The site on this carboxymuconolactone decarboxylase-like domain-containing protein from Corynebacterium asked a small binder to cover two kinds of surface. One was helical, with aromatic and aliphatic side chains set among charged ones. The other was the C-terminal loop, where hydrophobic residues lay between acidic ones and backbone groups were available for hydrogen bonding. All structures and changes in binding described here were computed, and none was measured at the bench.

Target sequence: MTPRHVPKEIIEMFYPPMQFLRDNTDPDHAHLVCVRATAVNGCPVCTAIHRRNAREHGWSEDYILKVEQWTRHAREFSETEALVLELADALTELEDTPESLSEDLWERATEAFGEEYVRALIVGAVGVNSYNRLGIAFQQDPKKVLRVTEFDLVPAEER

Starting binder, a three-helix design of 64 residues: GITLEQLRPVMRKFGLPEFEELADQLEQARKDGDPEEAARLERELRQFLSFFAPVLFFIFADDD

Co-folded model of the target and the binder:
Amino acid sequence: MTPRHVPKEIIEMFYPPMQFLRDNTDPDHAHLVCVRATAVNGCPVCTAIHRRNAREHGWSEDYILKVEQWTRHAREFSETEALVLELADALTELEDTPESLSEDLWERATEAFGEEYVRALIVGAVGVNSYNRLGIAFQQDPKKVLRVTEFDLVPAEER
Amino acid sequence: GITLEQLRPVMRKFGLPEFEELADQLEQARKDGDPEEAARLERELRQFLSFFAPVLFFIFADDD
């Protein structure tokens, strides 16, 4: 495996969609979008990140695996959870047709959450998909990403 | 791992005052000797940072 260099300024351009998702949606829904889209795209570095994030949020390993393969476990999700996962799939597995995000899904989601909330979910799905593409294109090491992004929040003076 | 001192200028560049506020509160809780409040603030900071992990990886791993 050969990691490929990417200037940080390029990566920084994709940060605002993730902030928008965090600031405007329920954390459970934000993790559903990130975990599911990443599993569909098969980004190893992003999978490592989003599984760790979900664990730190309080999800069990079993629940994380169910979210990743949610269509095999559809009966185990509430109606609102399923809508979020359907939106993530619609924005991740684009069809060769303008109907990829169907009128039926749009109407059901906006009835459940309102248009502002649905816009935030959609923007978040686009954001995580962008990072999935970057992780795949630049071939980053999943073990390195977990090590580098392990936050050491203890001040130096306390060591 | 990525330290608070490394994170502050990055999060400041992103215009995220909530991070600076939480980091200041954590440092104050530690100075006050309040380990329960410090632990609570650490969890809050980790949750805040979780959505930025992809960009933080590229920022701190891009020292070629």

Each candidate carried binder substitutions and was compared with the template, the best design up to that point.

The first candidate was G1Y/D62Q. Gly1 had only grazed the target's Arg147, Val148 and Glu150, while Asp62 hydrogen-bonded to the target's His5. The pair was disfavored by the calculation, and no reliable complex emerged. Either added bulk at the N-terminus or the loss of a carboxylate beside histidine could have been responsible.

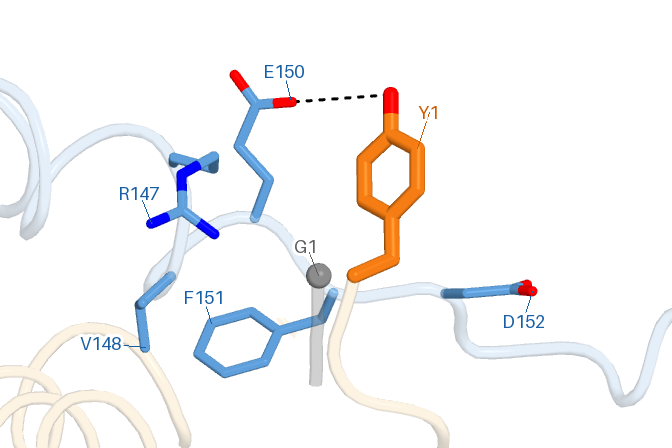
G1Y near the target's Arg147, Val148 and Glu150, with the old side chain gray, the new one orange and target residues blue. Each close-up shows one of several predicted models, with close polar atoms joined by dashes; the description keeps to bonds found in a majority of the models.

G1A/T3S/F57Y altered two lightly engaged N-terminal residues along with Phe57, which lay against the target's Gln140, Lys144, Val145 and Val148. It scored level with the template and was not kept. Tyr57 retained those neighbors and hydrogen-bonded to Gln140, and Ala1 reached the target's Glu150, but these additions brought no net gain.

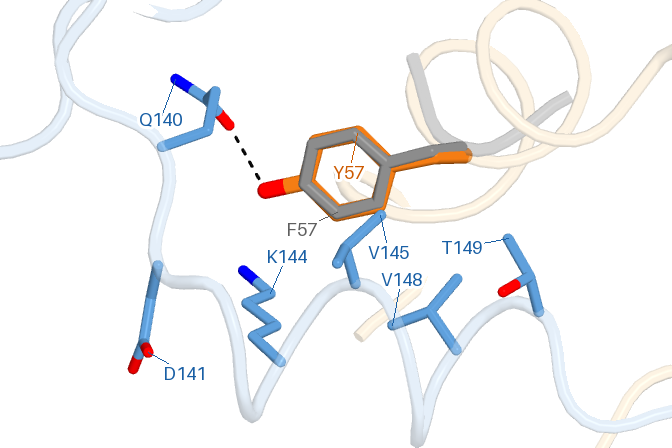
F57Y among the target's Gln140, Lys144, Val145 and Val148.

In L16W/L45Y/A61V, Leu16 had contacted the target's Gln19 and Leu45 its Leu153, while Ala61 skimmed its Lys144 and Val148. This candidate was expected to be a weaker binder, and its placement was uncertain. Every side chain grew, so crowding was a plausible cause.

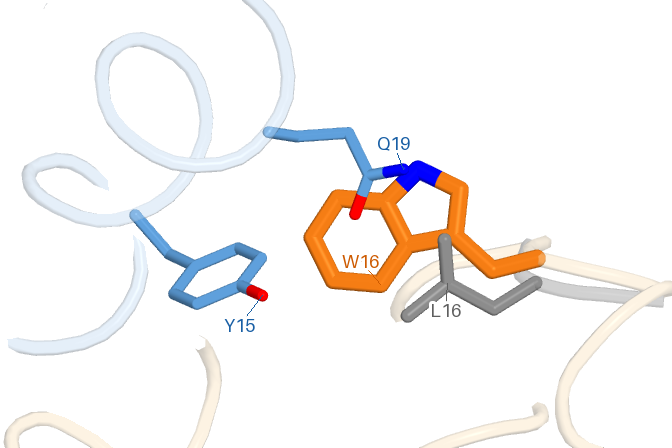
L16W beside the target's Tyr15 and Gln19.

F48Y/V55I changed two residues of the third helix, Phe48 against the target's Arg22 and Val55 against its Ile11 and Glu12. Predicted affinity was essentially unchanged, and the template stayed. Tyr48 still met Arg22 and Ile55 also reached the target's Tyr15, suggesting room for these modest additions but little reward.

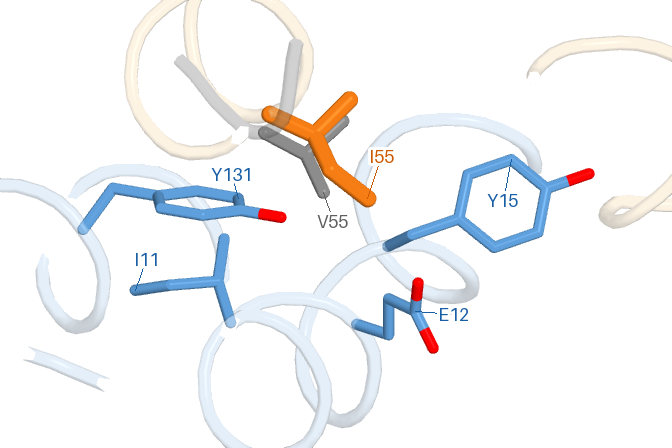
V55I with the target's Ile11, Glu12 and Tyr15.

L7Y/F48M replaced Leu7, which rested on the target's Phe151, and Phe48, the neighbor of its Arg22. The candidate scored below the template, without a trustworthy binding mode. Tyrosine may have been too large beside Phe151, or methionine a poor stand-in for a ring against arginine.

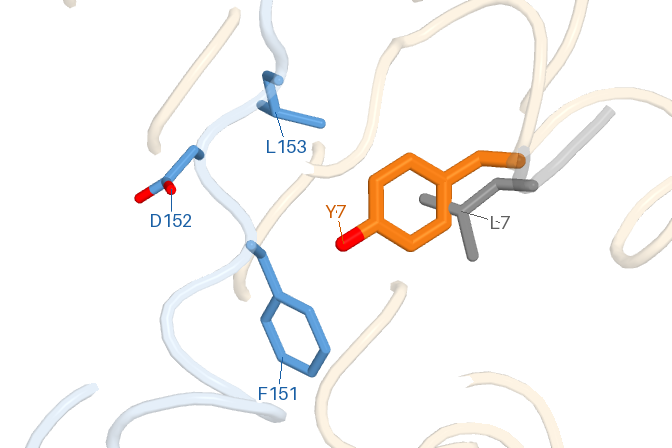
L7Y near the target's Phe151 and Leu153.

In R30F/F51G, Arg30 had hydrogen-bonded to the backbone of the target's Leu153 and touched its Pro155 and Glu158. Phe51 had lain against the target's Arg22, Ala30 and His31. The pair was favored by the calculation and became the template. Phe30 covered the target's Val154, Pro155 and Glu158, while the binder's Leu26 and Glu27 gained contacts with the same loop. Gly51 had no consistent partner. An aromatic face may have suited the valine and proline, or removing the ring at 51 may have let the binder settle.

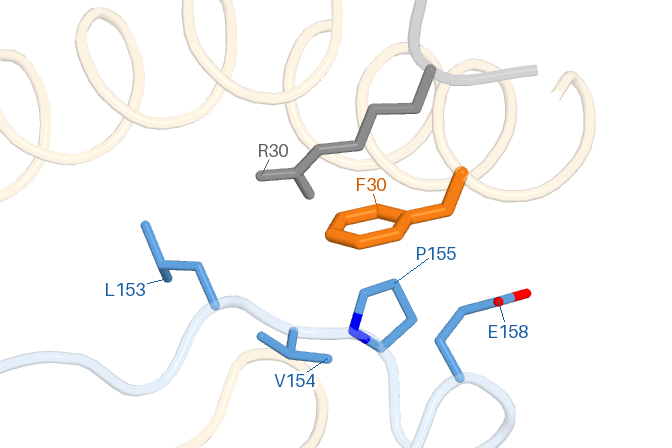
R30F against the target's Val154, Pro155 and Glu158.

L7F/E42D involved Leu7, next to the target's Phe151, and Glu42, next to its Leu153. It was expected to reduce affinity sharply, and no dependable pose was found. Both aromatic replacements of Leu7 had now appeared in losing candidates, consistent with limited space there, although shortening Glu42 could also have mattered.

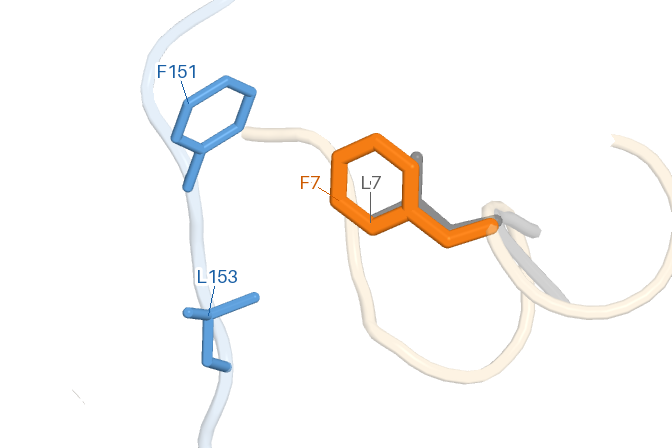
L7F by the target's Phe151 and Leu153.

K13P/F30R/F57Y changed Lys13, salt-bridged to the target's Glu12, and Phe30, on its Val154 and Pro155. Phe57 had sat among the target's Val45, Gln140, Lys144, Val145 and Val148. The candidate scored far below the template and could not be placed with confidence. Since Tyr57 had been tolerated earlier, suspicion fell on the loss of Phe30 and on proline, which removed a charge and could distort the first helix.

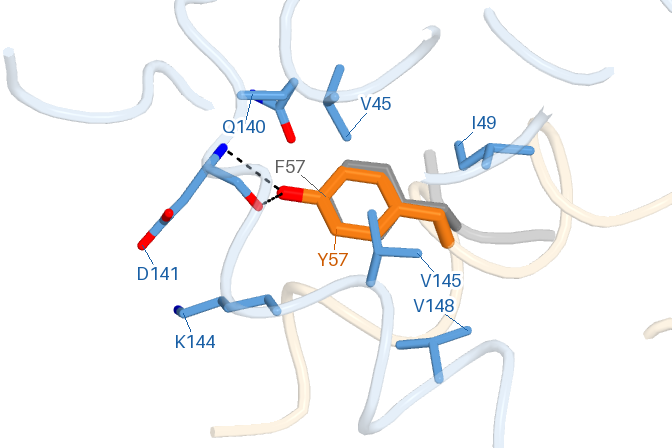
F57Y surrounded by the target's Val45, Gln140, Lys144, Val145 and Val148.

In L16Y/L49F/F57L, Leu16 had brushed the target's Tyr15, Gln19 and Arg22, Leu49 had touched its Phe151, and Phe57 had occupied the pocket by its Val145. The calculation showed no clear preference, so the template remained. The binder shifted, with Tyr16 hydrogen-bonding to the target's Gln19 and Asp23, Phe49 staying on Phe151, and Leu57 moving to the target's Glu12 and Tyr15. Because the pose differed, this did not show that leucine could fill the original pocket.

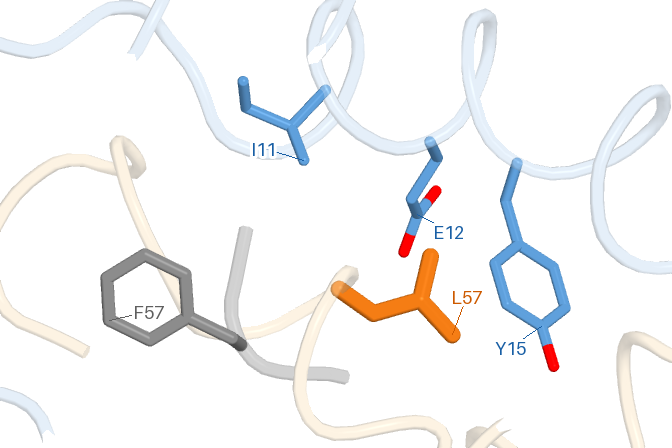
F57L near the target's Ile11, Glu12 and Tyr15, with the old binder superimposed on the new pose.

L49I/F57Y/I59Y again replaced Leu49 and Phe57, at the target's Phe151 and Val145 respectively, together with Ile59 at its Glu12. The set was expected to reduce affinity. Ile49 added the target's Leu153 and Tyr59 its Lys8. Tyr57 hydrogen-bonded to the target's Arg52 but left Gln140, Lys144 and Val148. That relocation may have cost more than the new bond returned.

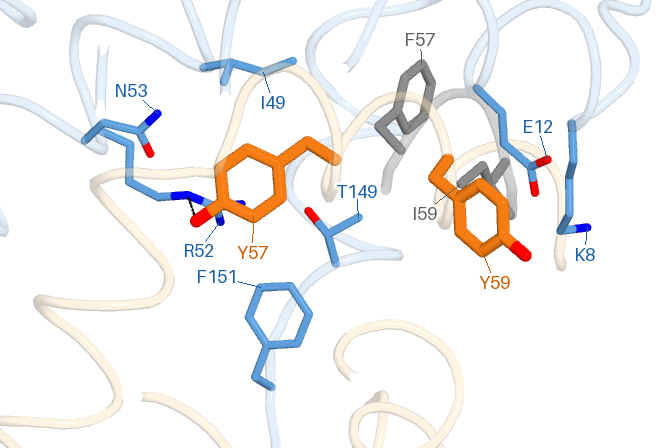
F57Y and I59Y with the target's Lys8, Glu12, Ile49, Arg52 and Phe151.

L49S/A53T/P54T put hydroxyl groups in the third helix. Leu49 had contacted the target's Phe151, Ala53 its Thr149, and Pro54 its Ile49 and Tyr131. The candidate was expected to be a stronger binder and was carried forward. Thr53 spanned the target's Arg52, Thr149 and Phe151 and hydrogen-bonded to its Asn53. Ser49 kept Phe151 and Thr54 kept Tyr131, while the binder's Glu5 gained a salt bridge to the target's Arg159. Threonine's methyl and hydroxyl probably suited this partly polar patch, and replacing proline may have relaxed the helix, but no substitution was tested alone.

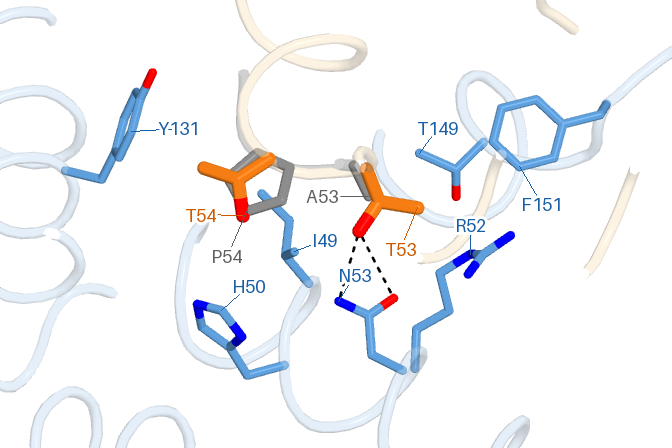
A53T and P54T facing the target's Arg52, Asn53, Tyr131 and Thr149.

In G1P/K13R/I59Q, Gly1 had made only glancing contact with the target's loop, Lys13 had paired with its Glu12, and Ile59 had touched its Lys8 and Glu12. The set scored above the template and replaced it. Pro1 rested on the target's Glu150, to which the binder's Ile2 now made a backbone hydrogen bond. Arg13 preserved the salt bridge and reached Lys8, which Gln59 also touched. Proline may have steadied the N-terminus, and glutamine may have suited the charged surroundings better than isoleucine.

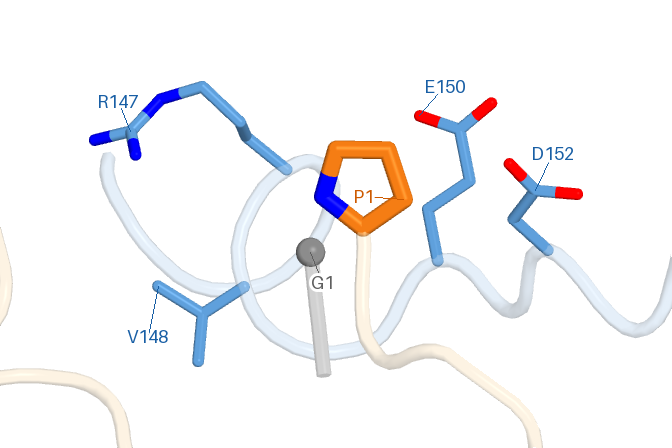
G1P beside the target's Val148, Glu150 and Asp152.

I2V/E42A/V55L changed Ile2, which contacted the target's Val148 and Phe151 and paired with the backbone of its Glu150 and Asp152. Glu42 had touched the target's Leu153, and Val55 its Glu12 and Tyr15. The calculation strongly disfavored this candidate. Val2 lost the bond to Glu150 and Ala42 scarcely reached Leu153, though Leu55 added the target's Ile11. A looser hold on the loop was a likely explanation.

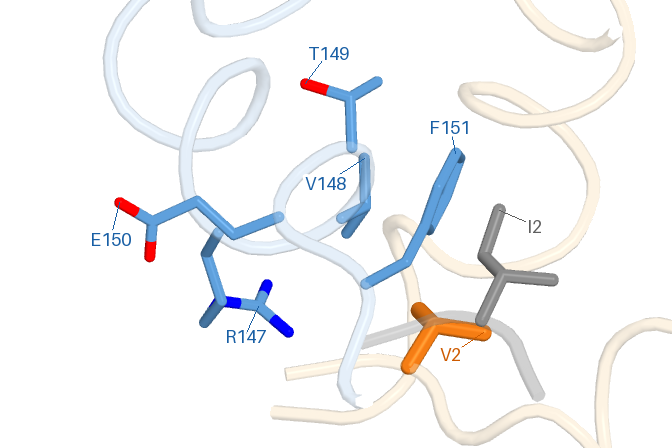
I2V near the target's Val148, Glu150 and Phe151.

I2V/E27R/L45I combined the same shortening of Ile2 with changes at Glu27, on the target's Pro155, and Leu45, at the edge of its Leu153. It was expected to be a much weaker binder. Yet Val2 kept the partners of Ile2, Arg27 formed a salt bridge with the target's Glu157, and Ile45 engaged Leu153. Some contacts slipped elsewhere, including that of the binder's Pro1, but they hardly explained so large a drop.

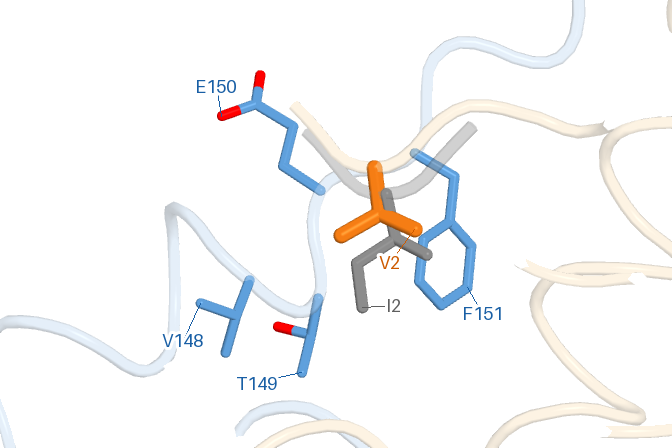
I2V alongside the target's Val148, Thr149, Glu150 and Phe151.

I2V/S49L changed two residues that both touched the target's Phe151. It scored below the template. Leu49 still met Phe151, but Val2 kept only its backbone bond to the target's Asp152. Every candidate containing Val2 had lost, hinting that isoleucine's extra carbon helped seat the N-terminus, although other substitutions always accompanied it.

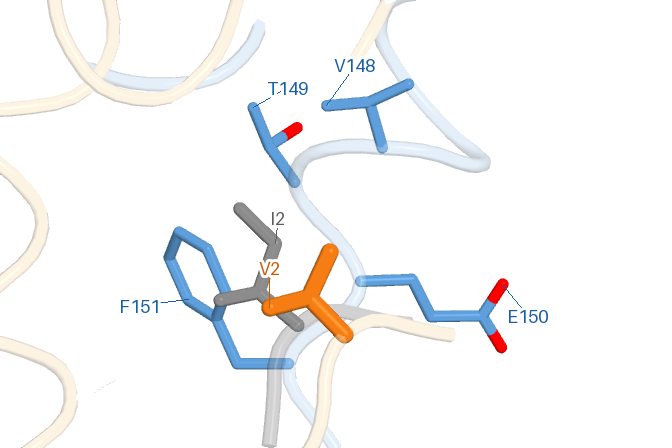
I2V opposite the target's Val148, Glu150 and Phe151.

E42A/S49L replaced Glu42, against the target's Leu153, and Ser49, against its Phe151. A large reduction in affinity was expected. Ala42 largely withdrew from Leu153, and Leu49 stayed on Phe151. As in the previous candidate, the binder's Arg46 lost its side-chain contact with Phe151, perhaps displaced by leucine. With S49L common to both, the steeper fall here suggested that E42A cost more than I2V.

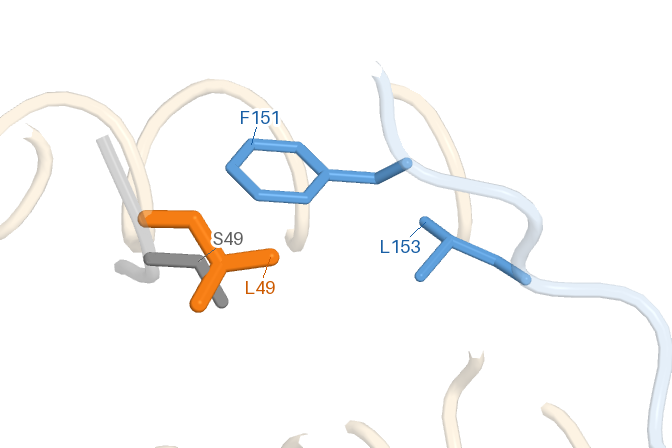
S49L with the target's Phe151 and Leu153.

The best design overall combined R30F/F51G, L49S/A53T/P54T and G1P/K13R/I59Q. It scored far above the starting binder, with a confidently predicted interface.

Final sequence: PITLEQLRPVMRRFGLPEFEELADQLEQAFKDGDPEEAARLERELRQFSSGFTTVLFFQFADDD

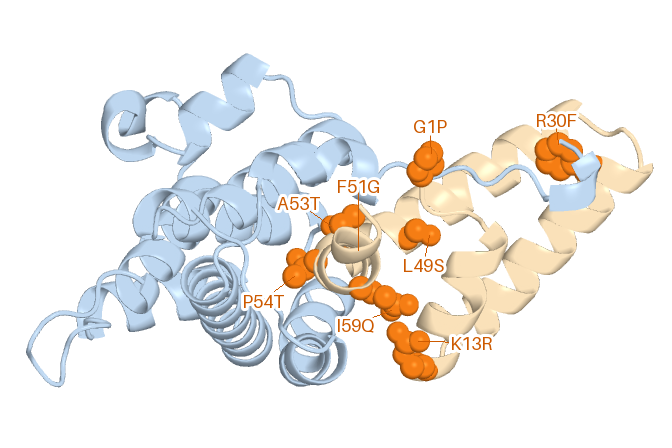
The final complex, with the target pale blue, the binder pale orange and side chains that differ from the start as orange spheres.

The predictions favored a close hold on the target's C-terminal loop. The binder's Ile2 and Leu7 supplied aliphatic contact with the target's Phe151, and Ile2 also paired with the loop backbone. The long side chain of the binder's Glu42 met the target's Leu153, and the ring of Phe30 covered its Val154 and Pro155.

Toward the target's helices, the favored binder had small or hydroxyl-bearing residues at 49, 51, 53 and 54. Its Phe57 lay in the pocket around the target's Val145 and Val148, with Phe58 against the target's Val6 and Ile11. Arginine at binder position 13 and glutamine at 59 faced the charged patch of the target's Lys8 and Glu12.

The predictions argued against aromatic residues at binder position 7, shorter side chains at 2 and 42, proline at 13, and a return to leucine at 49 once its neighbors had changed. All of these preferences were inferred from grouped substitutions, and an added hydrogen bond or salt bridge was not by itself a sign of higher predicted affinity.